# Changing a nanobody against an ASCH domain-containing protein

The target was an ASCH domain-containing protein from Elusimicrobiaceae.

Target sequence: MNKLHLPLTYHWFDEIESGRKTCEYRRFTEGWSKRLSRLKKSDLVVFHRGYSSRTITRRIVNIRLVDGWNLPNEVYQFFGRPNESRFFEITFE

Starting nanobody, numbered sequentially rather than by an antibody scheme: QVQLQESGGGLVQAGGSLRLSCAASGNTSSINIMGWYRQAPGKEREFVAAILRNGFPLYADSVKGRFTISRDNAKNTVYLQMNSLKPEDTAVYYCASNVRRYWGQGTQVTVSS

Nothing here was measured: every structure and every effect on binding came from computational prediction.

## Step 1: p.Leu52Glu

With p.Leu52Glu in CDR2, computed binding went down. The leucine had rested against target Ser33, whereas the variant could not be placed reliably. A carboxylate was probably costly to shield from water here.

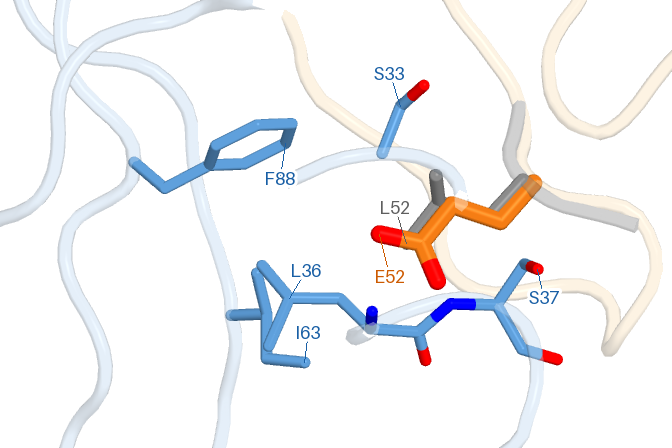
The p.Leu52Glu variant laid onto the earlier pose, with the old side chain gray, the new one orange, and target residues including Ser33 and Leu36 blue. Dashes in these pictures mark polar contacts in a single prediction; the description keeps to bonds found in a majority of the models.

## Step 2: p.Leu58Asp

The modelled interaction got much weaker with p.Leu58Asp, also in CDR2. Leucine had lain against Ile63, Arg64 and Leu65 on a target strand; aspartate gave no dependable complex. Despite the nearby arginine, this patch seemed to prefer a nonpolar partner.

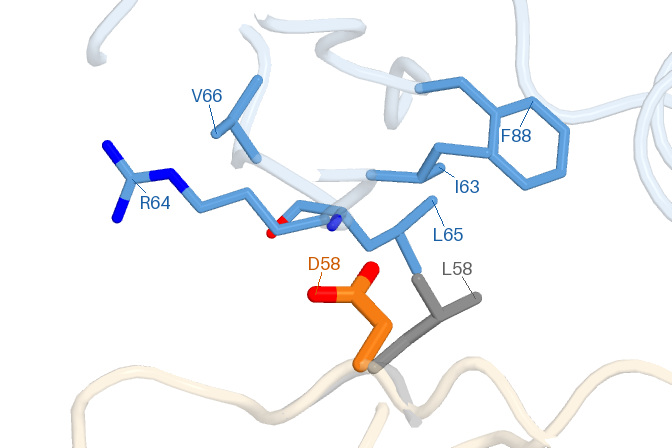
The p.Leu58Asp variant overlaid on the earlier pose, beside target Ile63, Arg64 and Leu65.

## Step 3: p.Leu52His

Computed binding fell sharply after p.Leu52His. No trustworthy arrangement emerged to replace leucine's contact with target Ser33. A rigid, polar ring may have fitted poorly against this helix.

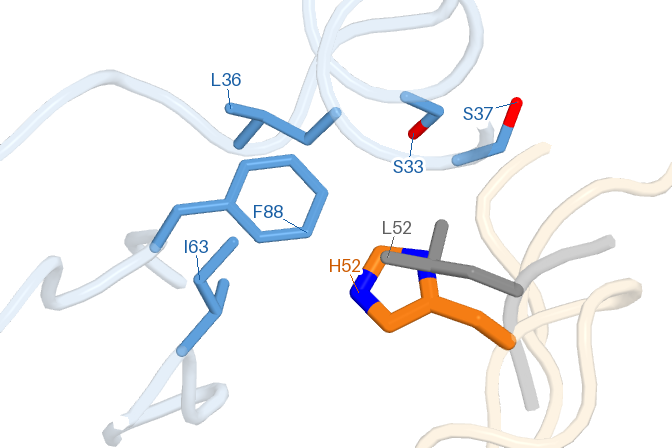
The p.Leu52His change near target Ser33, Leu36 and Ser37.

## Step 4: p.Leu58Tyr

The change p.Leu58Tyr greatly weakened the modelled interaction and left the binding geometry uncertain. Tyrosine was perhaps too bulky for the space leucine occupied along target Ile63 to Leu65.

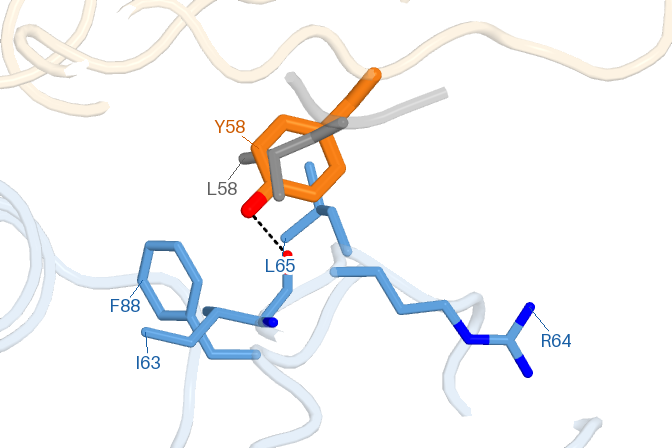
The p.Leu58Tyr change beside target Ile63, Arg64, Leu65 and Phe88.

## Step 5: p.Leu58Met

Computed binding held steady with p.Leu58Met. Methionine kept the contacts with target Arg64 and Leu65 and exchanged Ile63 for Phe88, while a few contacts shifted elsewhere. A flexible, nonpolar chain apparently could stand in for leucine, but without a gain the starting design remained the current lead.

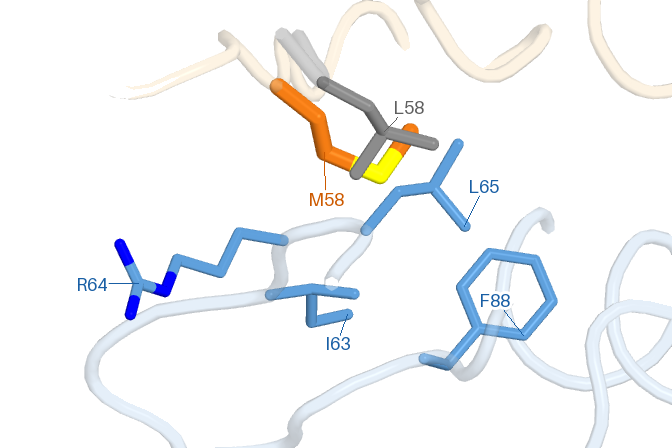
The p.Leu58Met change among target Ile63, Arg64, Leu65 and Phe88.

## Step 6: p.Asn32Phe

With p.Asn32Phe in CDR1, the modelled interaction got much stronger. Asparagine had touched only target Lys34, while phenylalanine spanned Glu30, Ser33 and Lys34. Even charged residues offer hydrocarbon stems for packing, and covering these plausibly outweighed the contact lost between binder Val99 and target Thr29. This design became the current lead.

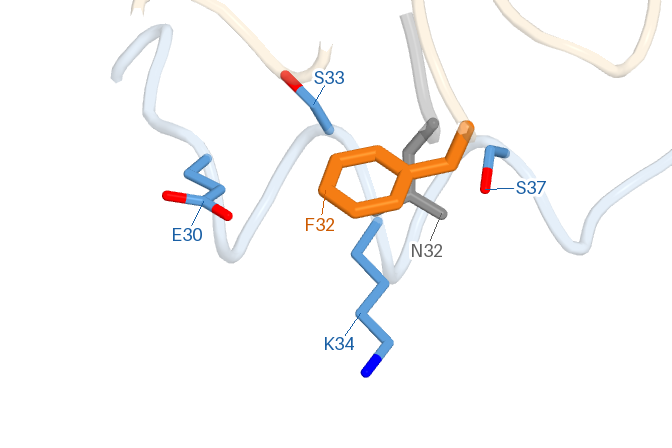
The p.Asn32Phe change facing target Glu30, Ser33, Lys34 and Ser37.

## Step 7: p.Phe32Trp

Computed binding dropped steeply with p.Phe32Trp. Phenylalanine's fit across target Glu30, Ser33 and Lys34 gave way to an unreliable prediction, suggesting that the larger double ring was hard to accommodate.

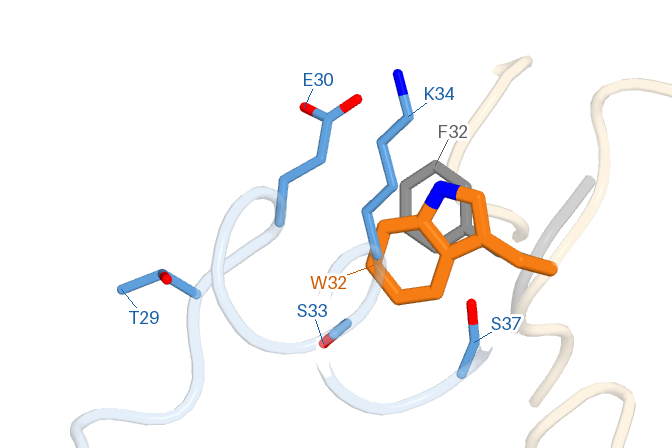
The p.Phe32Trp variant laid onto the earlier pose, near target Glu30, Ser33 and Lys34.

## Step 8: p.Phe56Pro

In CDR2, p.Phe56Pro made the modelled interaction far weaker. The aromatic ring had met target Lys41, Asn62 and Ile63, and without it no convincing complex was found. Proline has less reach and may also have distorted the loop.

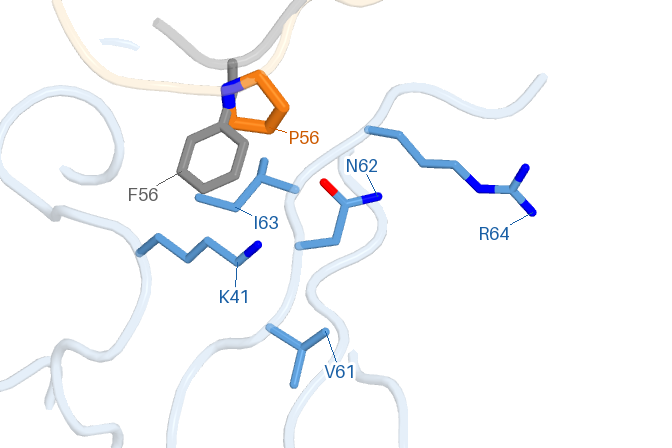
The p.Phe56Pro variant overlaid on the earlier pose, by target Lys41, Asn62 and Ile63.

## Step 9: p.Leu58Lys

A large fall in computed binding followed p.Leu58Lys. In the current lead, leucine contacted target Arg64, Leu65 and Phe88; the variant's placement was uncertain. Lysine resembles the tolerated methionine in flexibility, so its charge, beside an arginine and nonpolar groups, was the likely problem.

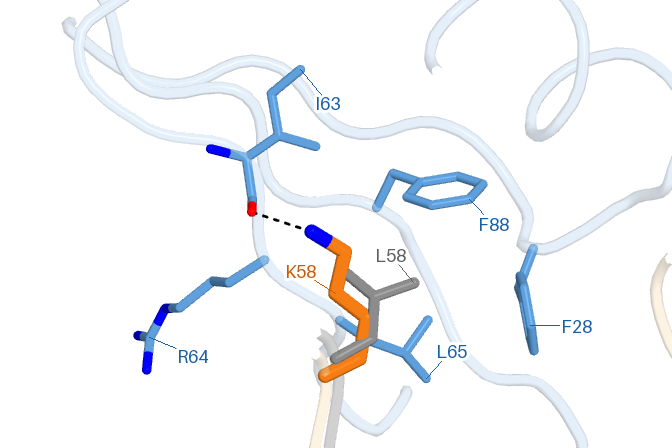
The p.Leu58Lys change near target Arg64, Leu65 and Phe88.

## Step 10: p.Asn98Glu

The CDR3 change p.Asn98Glu sent computed binding far down. Like asparagine, glutamate touched target Glu30, but it brought a second negative charge and presumably repulsion. Binder Phe32 also lost its contact with that residue, and binder Leu58 parted from target Phe88.

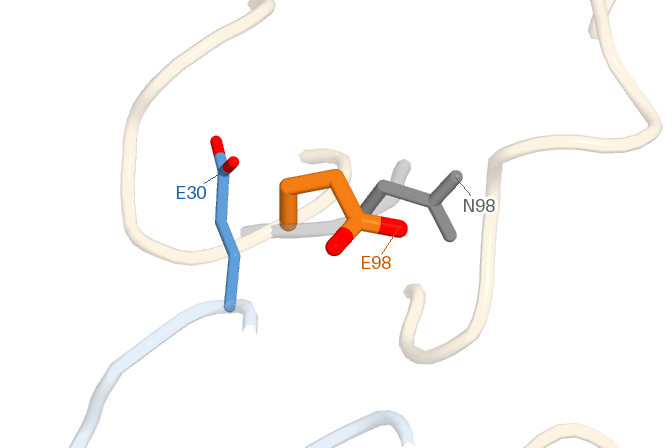
The p.Asn98Glu change next to target Glu30.

## Step 11: p.Arg101Asn

The modelled interaction weakened greatly with p.Arg101Asn in CDR3. Arginine had formed a salt bridge with target Glu30, which a short, neutral amide cannot reproduce. The variant had no well-defined placement, consistent with that charge pair helping to anchor the loop.

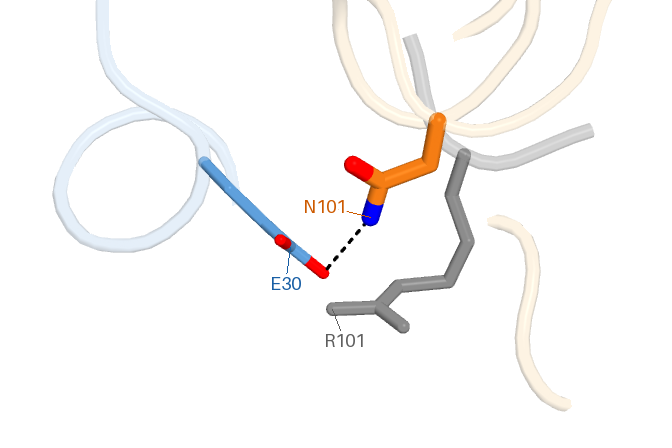
The p.Arg101Asn change with target Glu30.

## Step 12: p.Val99Leu

Computed binding went up with p.Val99Leu in CDR3. Leucine retained valine's contacts with target Phe28 and Glu30 and added Thr29, while binder Leu58 gained a contact with target Phe28. The extra carbon probably filled the space more fully. The new current lead carried Phe32 and Leu99.

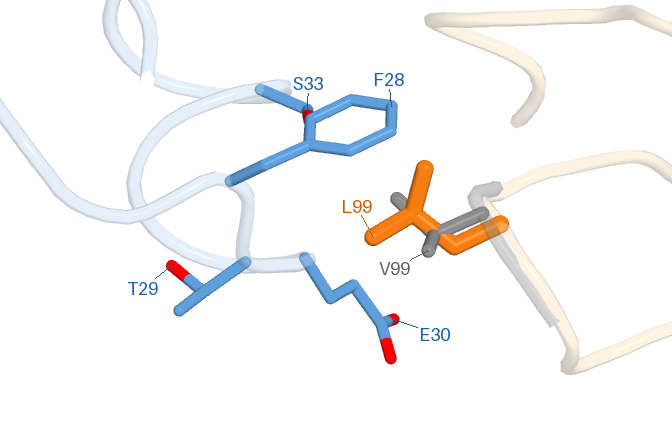
The p.Val99Leu change beside target Phe28, Thr29 and Glu30.

## Step 13: p.Pro57Gly

The change p.Pro57Gly in CDR2 left the modelled interaction essentially unchanged and was not kept. Proline had only grazed target Ile63 and Arg64, and glycine grazed Ile63 alone, so there seemed little packing to lose.

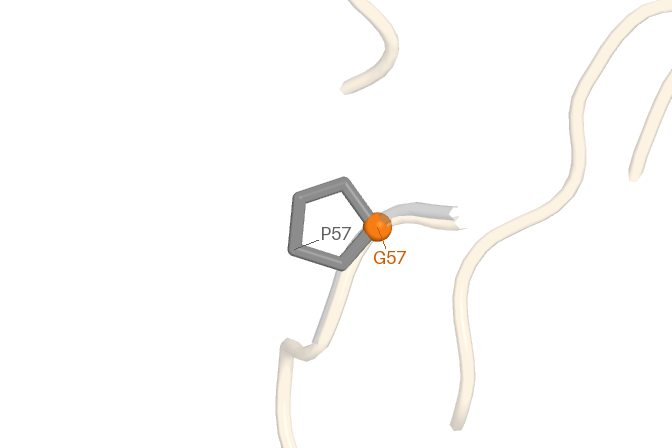
The p.Pro57Gly change, with no target residue close enough to be drawn.

## Step 14: p.Leu58Tyr

Repeated on the current lead, p.Leu58Tyr again lowered computed binding severely. Leucine now sat among target Phe28, Arg64, Leu65 and Phe88, and tyrosine once more yielded no reliable complex. The gains elsewhere had apparently made no room for its ring.

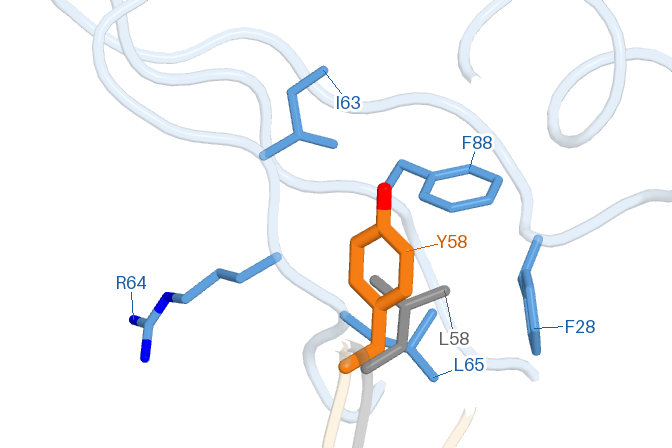
The p.Leu58Tyr change among target Phe28, Arg64, Leu65 and Phe88.

## Step 15: p.Arg53Tyr

Computed binding stayed about level after p.Arg53Tyr in CDR2. Both residues merely brushed target Ser37, which may explain why such different chemistry mattered so little. The current lead kept arginine.

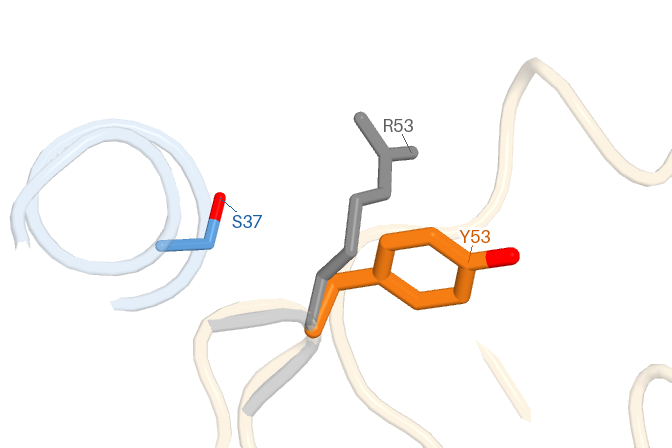
The p.Arg53Tyr change near target Ser37.

## Step 16: p.Asn54Gly

With p.Asn54Gly in CDR2, the modelled interaction got stronger. Asparagine had hydrogen-bonded to the backbone of target Leu36, Ser37 and Leu39; glycine instead made a backbone-to-backbone hydrogen bond with Ser37. Binder Arg53 gained a similar bond, and both it and binder Phe32 now pressed against that serine, although binder Leu58 lost target Phe28.

Removing a side chain can help even when it makes hydrogen bonds. Here, glycine's small size and backbone freedom probably let the loop settle closer. The change joined the current lead.

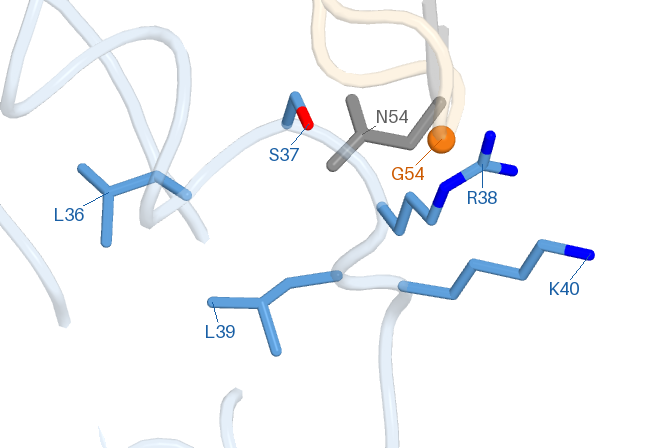
The p.Asn54Gly change alongside target Leu36, Ser37 and Leu39.

## Step 17: p.Leu52Asn

Computed binding plunged with p.Leu52Asn. Leucine by now touched target Ser33, Leu36 and Ser37, whereas the variant could not be positioned with confidence. Asparagine is similar in size, so, taken with glutamate and histidine, the result pointed to a need for nonpolar character.

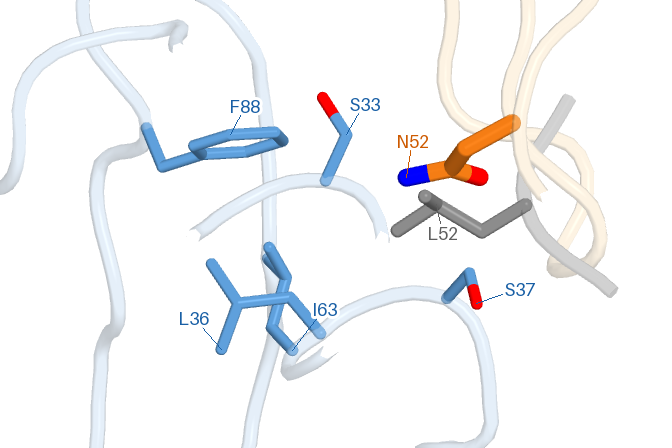
The p.Leu52Asn change facing target Ser33, Leu36 and Ser37.

## Step 18: p.Phe56Tyr

The modelled interaction became much weaker with p.Phe56Tyr. The ring still met target Leu39, Lys40, Lys41, Asn62 and Ile63, and tyrosine even added a hydrogen bond to the Asn62 backbone. However, it lost target Ile60, and binder Leu52 lost target Ser33. The hydroxyl may have displaced the loop, though these contacts hardly explain so large a drop.

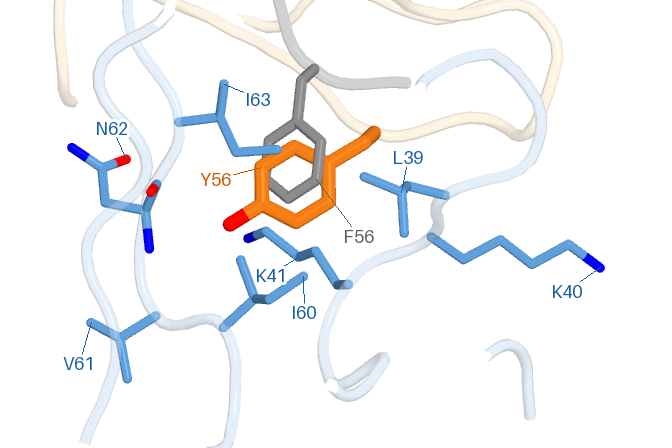
The p.Phe56Tyr change among target Leu39, Lys41, Ile60, Asn62 and Ile63.

## Step 19: p.Phe32Ala

Computed binding was about the same with p.Phe32Ala, so the current lead stood. Of phenylalanine's packing partners, target Glu30, Ser33, Lys34 and Ser37, alanine retained only Lys34, but its backbone hydrogen-bonded to Ser37. Binder Asn98 regained target Glu30, while binder Arg53 stopped packing against target Ser37. The new contacts may have compensated, or the ring may have mattered less after the intervening changes.

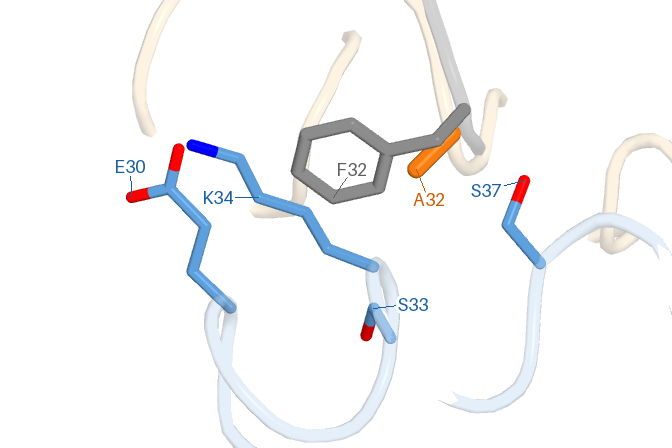
The p.Phe32Ala change beside target Glu30, Ser33, Lys34 and Ser37.

## The final design: p.Asn32Phe + p.Asn54Gly + p.Val99Leu

The best design overall combined p.Asn32Phe + p.Asn54Gly + p.Val99Leu. Its modelled interaction was far stronger than that of the starting nanobody, and its interface was predicted with confidence.

Final sequence: QVQLQESGGGLVQAGGSLRLSCAASGNTSSIFIMGWYRQAPGKEREFVAAILRGGFPLYADSVKGRFTISRDNAKNTVYLQMNSLKPEDTAVYYCASNLRRYWGQGTQVTVSS

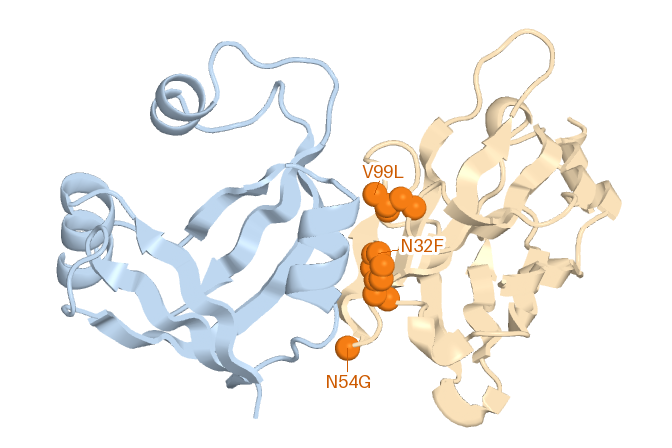
The whole final complex, with the target pale blue, the binder pale orange, and side chains that differ from the start as orange spheres.

## What the predictions favored

In CDR2, the predictions favored nonpolar side chains of closely matched shape: Leu52 against target Ser33, Leu36 and Ser37; Phe56 between the target's Leu39 to Lys41 loop and the strand bearing Ile63; and leucine or methionine at binder position 58 against target Arg64, Leu65 and Phe88. Glycine at binder position 54 suited backbone bonding to target Ser37, while binder positions 53 and 57 each tolerated the one change tried.

Around target Phe28 to Lys34, they favored binder Leu99 for packing and a positive Arg101 opposite target Glu30. Phenylalanine at binder position 32 brought the largest computed gain, although alanine later did about as well. Binder Ile33 and Phe47 also contacted target Phe28 but were never varied.

The choices to avoid in the binder, according to the predictions, were polar or charged residues at 52, either charge or tyrosine at 58, proline or tyrosine at 56, tryptophan at 32, a negative charge at 98, and loss of the salt bridge at 101.